Side-chain replacements in a nanobody against a GGDEF domain protein

The target was a GGDEF domain-containing protein from Betaproteobacteria: MSQALAQSERSGQYGAVIYLDLDNFKPLNDQHGHLAGDMLLQAVARRLEHCIREQDTVARLGGDEFVVLLVNVAENLENATILATQVAERILRDLSKRYVLILEEHGKASHQVEHFCSASLGMTLFPPCELDGEMILQRADHAMYQAKSGGRNQLRIADVGS

The starting nanobody, numbered sequentially along its chain: EVQLVESGGGLVQAGGSLGLSCSASGLTSDLLLMGWYRQAPGKQREFVARILLGGRIKYADTVKGRFTISRDNAKNTVYLQMNSLKPEDTAVYYCSSTTWGGEEYWGQGTLVTVSS

The predicted pose of the binder on its target:
């Protein structure tokens, strides 16, 4: 079992996983190259870190995908959903703000590129005793695909009551 | 902690094929993904492919259709099958892993040389 999931179990509180995919990443790479793309992904990671608490984590999945793990959110599902949703909505807002990328040539700043993108987010809550990280990830991933299919730039929360 | 050990690098002719493998050991229950990056001389390290705990795969555009990543969960091993190799694929290939906590681990790299 993951150390992060074990931490949620020990606290007796619900956690949440947010799976996100940037909605407009490929055009930046195509127009300005992989260096600009990497700079954008670093900026995204920094913004994500500012949206979460010290105990929460961000994992970059390669390419334009990230996973955010929220631990110790709340003791019951209803409150955990409310609080985790607030975090996810802050992420949506902050990731959609303007990016200014400074592309350097031979170690000197040569020009600036402005970029706007949004993100498609899928989120699932998990109880304090949940041990199946693969299932948690799959539920968040599926919800993220629903956000993409639903028009992007939005959050979908996995249906735990089916 | 996670340790990663790559194998399978070597010299191959253009158009040929080569398979890489990477074994993970240590605290592998924290692994969220395993993947491959590469670094050609004088260039920055670039993403090649990755596979998530749930099996979802992503490839860099430059290798789609030629490379295949797969995973053996019982052995904590990831594989990269490289077909239709080009001289531009010459690089040191690094195995990588990322944990749920966001920690990144890297192998020592294995050299792949594609001759014309």

All structures and outcomes here are model predictions, untested by experiment.

The first variant, L32G+R50Y, was predicted to bind far more weakly than the starting design. In CDR1, L32 had rested against the target's hydrophobic L61, V67 and L137. In CDR2, R50 had formed a salt bridge with target E65 and a hydrogen bond to the L61 backbone. Glycine offers no side chain and tyrosine no positive charge, so either could explain why the model found no reliable pose.

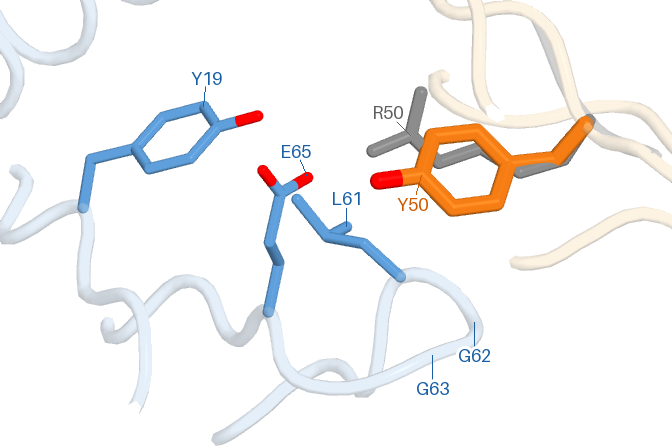
R50Y near target L61 and E65, with the variant laid onto the earlier pose, the old side chain gray, the new one orange and target residues blue. Throughout, dashed lines are the polar contacts of just the one model drawn; the text goes by what most predictions agree on, which may be fewer bonds.

L53E+R56Y, both in CDR2, also underperformed badly in silico, and its placement was uncertain. L53 had lain against G133 and E134 on a target helix, while R56 had paired with the target's E65 and D141 and hydrogen-bonded to Y19. Adding a negative charge and removing a positive one probably suited this acidic surface poorly.

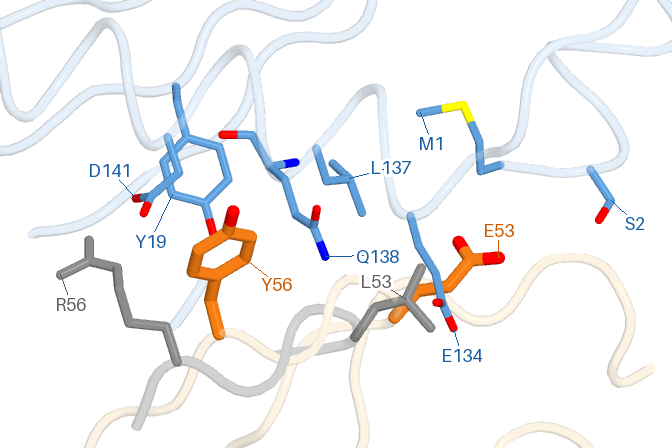
R56Y and L53E with target Y19, E134, L137 and D141.

L33F+L53Y left predicted binding about the same. F33 in CDR1 met target L61 as the leucine had, and Y53 kept E134 but lost G133. Elsewhere, binder Q44, F47 and K58 gained contacts with target L35, G63 and E65, respectively, while binder L32 lost L137. Gains and losses may have cancelled, and the starting design was retained.

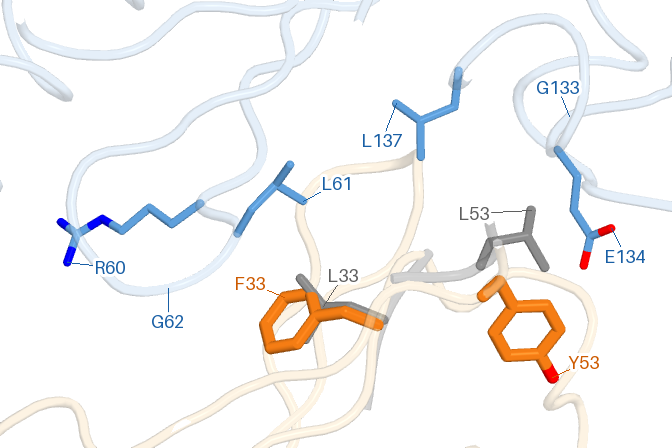
L33F and L53Y with target L61, G133 and E134.

With L33I alone, the nanobody was much less likely to bind, by the model. Leucine's contact with target L61 gave way to a complex with no dependable pose. Isoleucine is just as hydrophobic but branches at the beta carbon, so the likely difficulty was bulk close to the backbone.

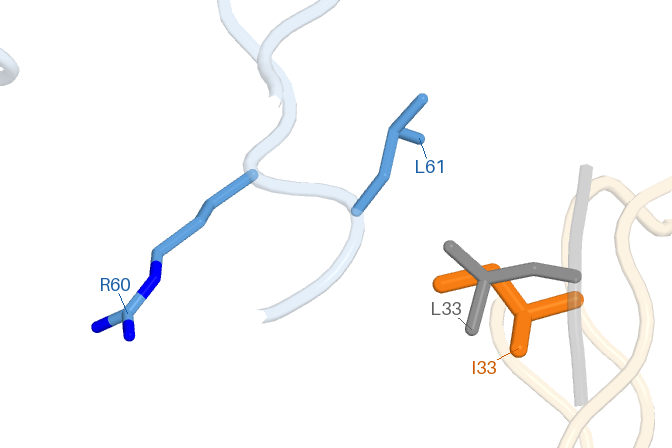
L33I beside target R60 and L61.

S29I+L33V, both in CDR1, was expected to hurt greatly. S29 had only grazed the target's M1 and S2, and L33 had leaned on L61, but the variant could not be placed reliably. Valine shares isoleucine's beta branch, which fitted the previous result, although I29 may also have contributed.

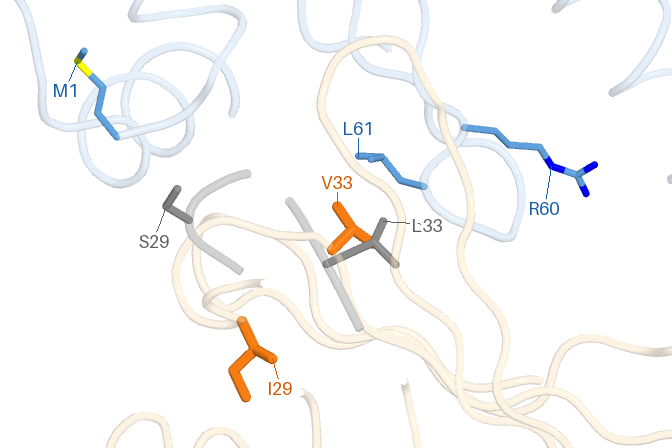
L33V and S29I near target M1, R60 and L61, with the variant laid onto the earlier pose.

Predicted binding was far weaker for L32G+L53T. The replacements removed the side chain covering target L61, V67 and L137 and put a smaller, polar one where leucine had met G133 and E134. No convincing pose emerged. Both variants containing G32 had now fared poorly, suggesting a need for hydrophobic bulk there, though neither tested it alone.

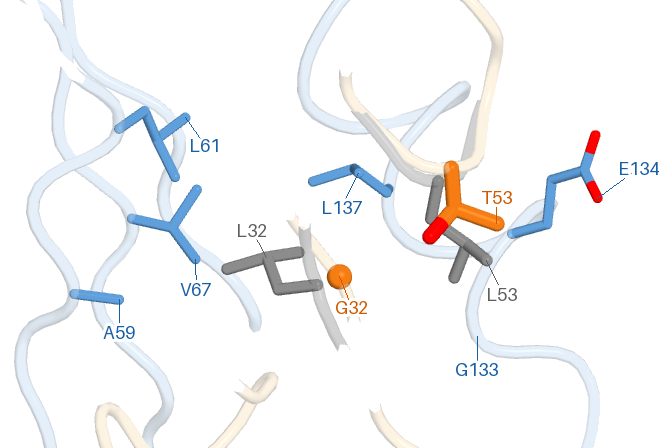
L32G and L53T near target L61, V67, G133 and L137, with the variant laid onto the earlier pose.

L32I+G54N outperformed the starting design by a wide margin in silico. I32 kept leucine's contacts with target L61, V67 and L137. In CDR2, G54 had scarcely reached the target helix, whereas N54 settled against L137 and Q138 and hydrogen-bonded to Q138 and D141, although binder L52 lost L137. An amide can both donate and accept hydrogen bonds, making N54 a plausible source of the gain, but I32's share could not be separated. This became the best design so far.

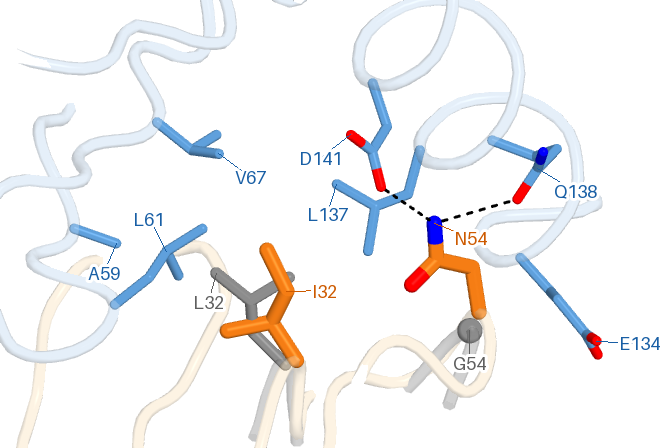
L32I and G54N with target L61, V67, L137, Q138 and D141.

Adding S29F+G102S to that design made binding much less likely, by the model. S29 had been hydrogen-bonding to the backbone of target M1. F29 spread across M1, S2 and Q3 without that bond, and binder D30 lost its own bond to S2. In CDR3, S102 contacted target A59, which glycine had only brushed. The added contact apparently did not make up for the lost hydrogen bonds or the loss of glycine's flexibility.

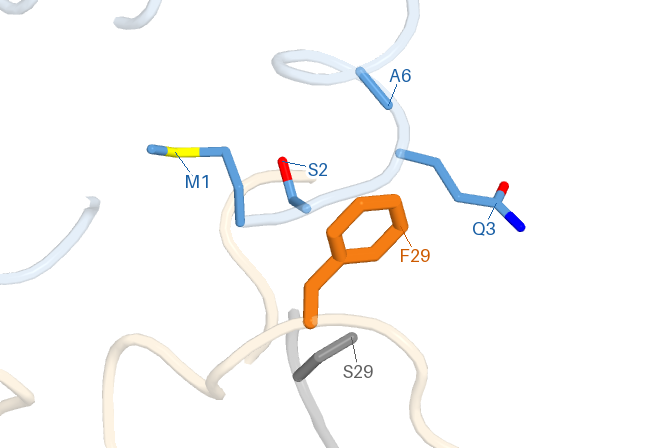
S29F with target M1, S2 and Q3.

G102Q on its own was predicted to weaken binding sharply. G102 had sat at the edge of contact with V58 and A59 on a target strand, and with glutamine the pose became uncertain. Together with the serine variant, this suggested that the position had little room or needed a backbone shape that glycine adopts most easily.

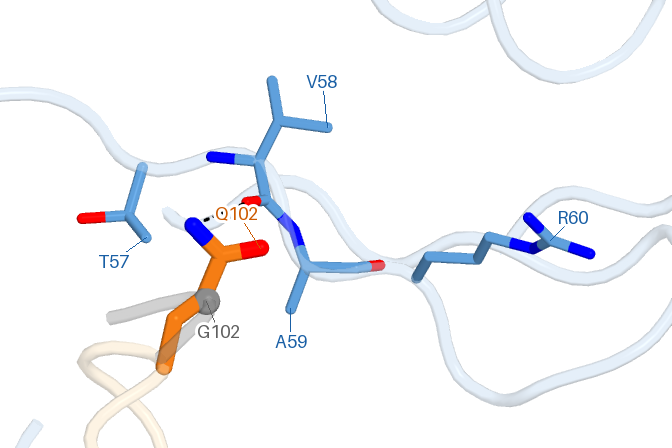
G102Q beside target T57, V58, A59 and R60.

The CDR3 replacement T98D fell far behind the best design so far in silico. Threonine had lightly touched target A59 and R60, and aspartate kept only the faint contact with R60, forming no salt bridge. An unpaired charge at the interface may have been costly, but the contacts did not explain so large a drop.

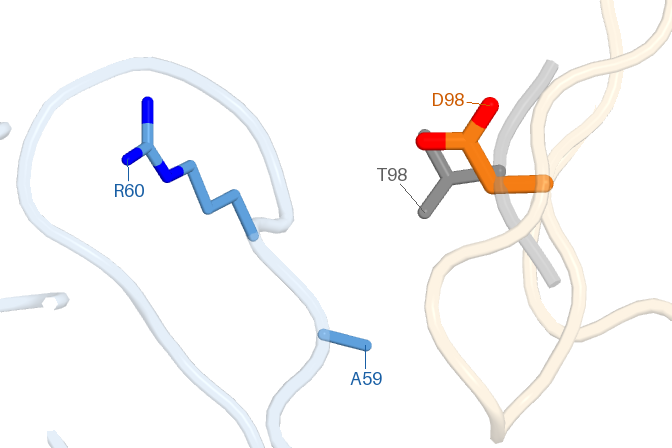
T98D beside target A59 and R60.

For L33A+N54F, predicted binding was stronger. A33 made only slight contact with target L61. F54 gave up asparagine's hydrogen bonds and lay along the target's E134, L137, Q138 and D141. Framework residues Q44 and F47 reached target L35 and G62/G63, while S29 lost M1 and I32 lost V67. The smaller residue at 33 may have let the nanobody seat differently, though this variant could not apportion credit. It was carried forward as the best design so far.

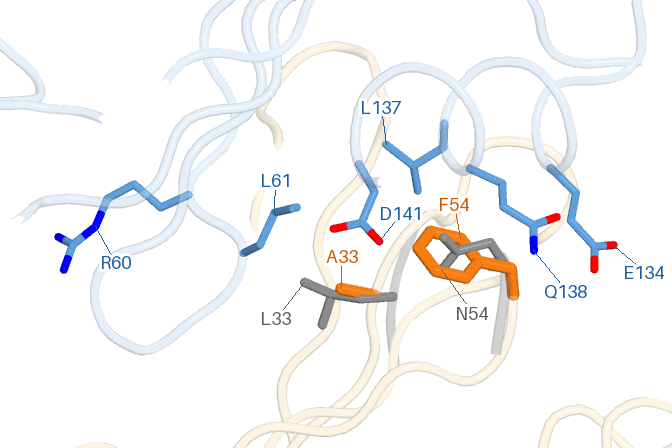
N54F and L33A with target L61, E134, L137, Q138 and D141.

S29Y+R56L was expected to hurt binding severely. Y29 only skimmed target Q3, and neighbouring binder D30 lost its hold on S2. L56 still touched target D141, but arginine's salt bridges to E65 and D141 and its hydrogen bond to Y19 were gone. Binder K58 gained a salt bridge to target D21, which was evidently not enough. As with R56Y, losing the charge was a likely cause, but again it was not tested alone.

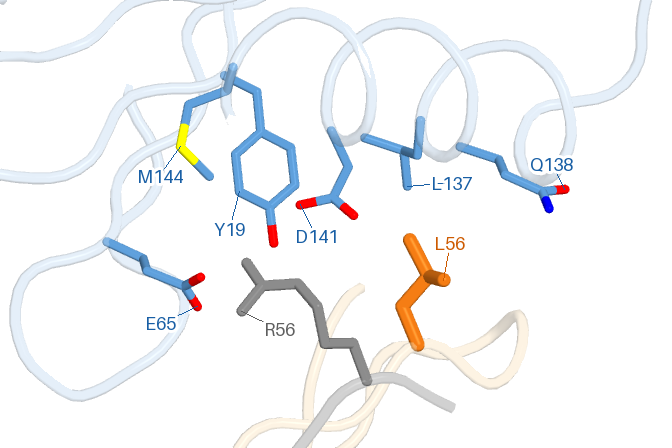
R56L with target Y19, E65 and D141.

F54N, a return to asparagine, made the design more likely to bind, by the model. N54 regained its hydrogen bonds to target Q138 and D141, and S29 and I32 recovered M1 and V67. R56 lost its links to target Y19 and E65, and R50 its bond to the L61 backbone, yet the polar helix residues seemed to prefer an amide to a ring. This became the best design so far. It differed from the L32I+G54N design only by L33A, so alanine could now be credited with a predicted gain of its own.

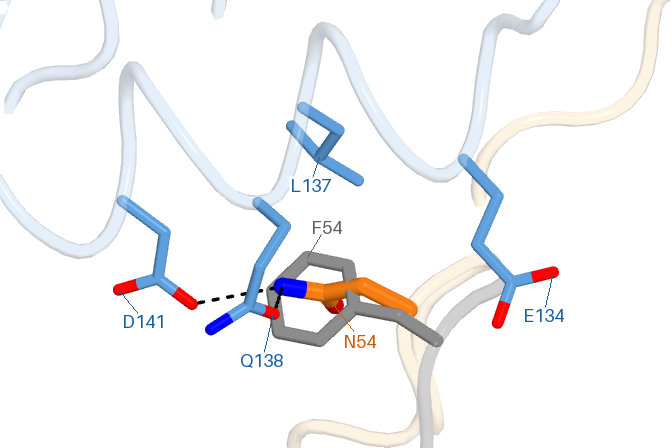
F54N with target E134, L137, Q138 and D141.

L53F underperformed that design in silico. Leucine had fitted against target G133 and E134, whereas phenylalanine barely reached E134, and binder A33 lost its contact with L61. A rigid ring probably fitted this spot less closely. Tyrosine had also lost G133, though in a different background where L33F accompanied it and the net effect was neutral.

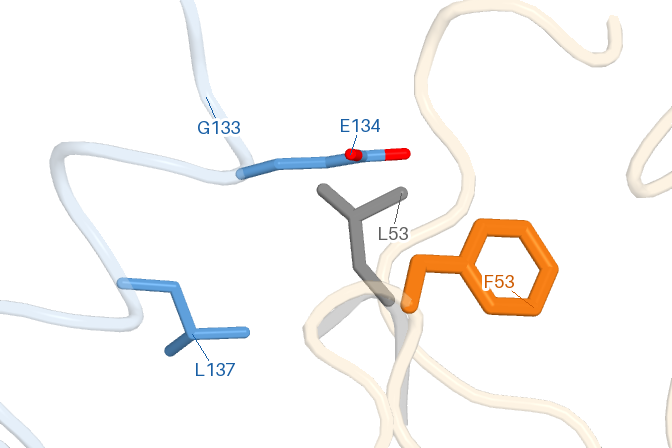
L53F with target G133, E134 and L137.

L53F+W100M gave much weaker predicted binding. In CDR3, W100 had filled a hydrophobic patch formed by target L5, V17, V67, G133 and L137, with a backbone hydrogen bond to T57. M100 reached L69 but lost V17, V67 and that bond. F53 now contacted target E134, L137 and Q138, while S29 and D30 lost their bonds to the M1 and Q3 backbones. The drop exceeded that of L53F alone, suggesting that slender methionine could not stand in for the broad indole ring.

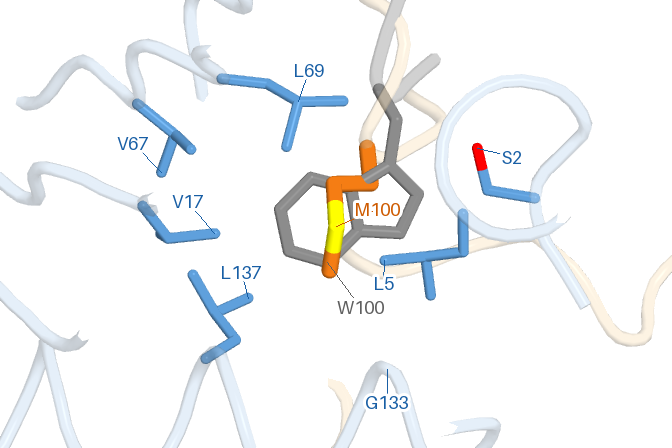
W100M with target L5, V17, V67, L69 and L137.

The best design overall was therefore the one produced by F54N. It carried L32I+L33A+G54N relative to the start, had a confidently modelled interface and was predicted to bind far more strongly.

Its sequence: EVQLVESGGGLVQAGGSLGLSCSASGLTSDLIAMGWYRQAPGKQREFVARILLNGRIKYADTVKGRFTISRDNAKNTVYLQMNSLKPEDTAVYYCSSTTWGGEEYWGQGTLVTVSS

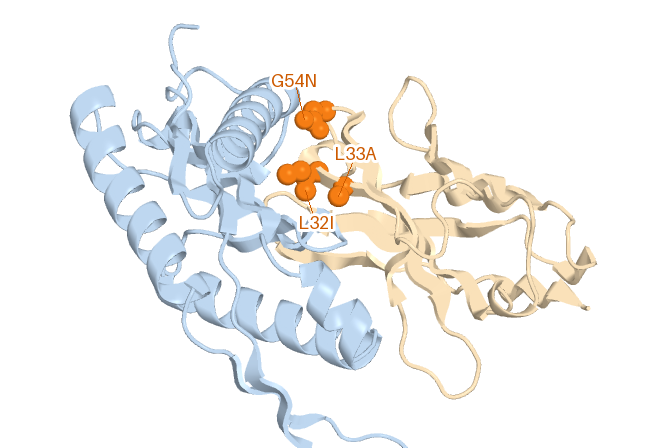
The final complex, with the target pale blue, the binder pale orange and the side chains that differ from the start as orange spheres.

The predictions favored a binder that covered the target's hydrophobic strand residues V17, L61 and V67 and the helix residue L137, using tryptophan at 100 and an aliphatic side chain such as isoleucine at 32, with leucines at 52 and 53 alongside. Around that core, they favored asparagine at 54 to hydrogen-bond with target Q138 and D141. The best design also kept R50, R56 and K58 opposite the acidic D64, E65 and D141, and S29 and D30 hydrogen-bonded to the target's N-terminus. Small residues did best at two positions, alanine at 33 and glycine at 102.

The predictions argued against isoleucine at 33, phenylalanine at 53 or 54, glutamine at 102, aspartate at 98 and methionine at 100. Glycine at 32, valine at 33, bulky residues at 29 and loss of either arginine also looked unfavorable, though these were seen only alongside other replacements.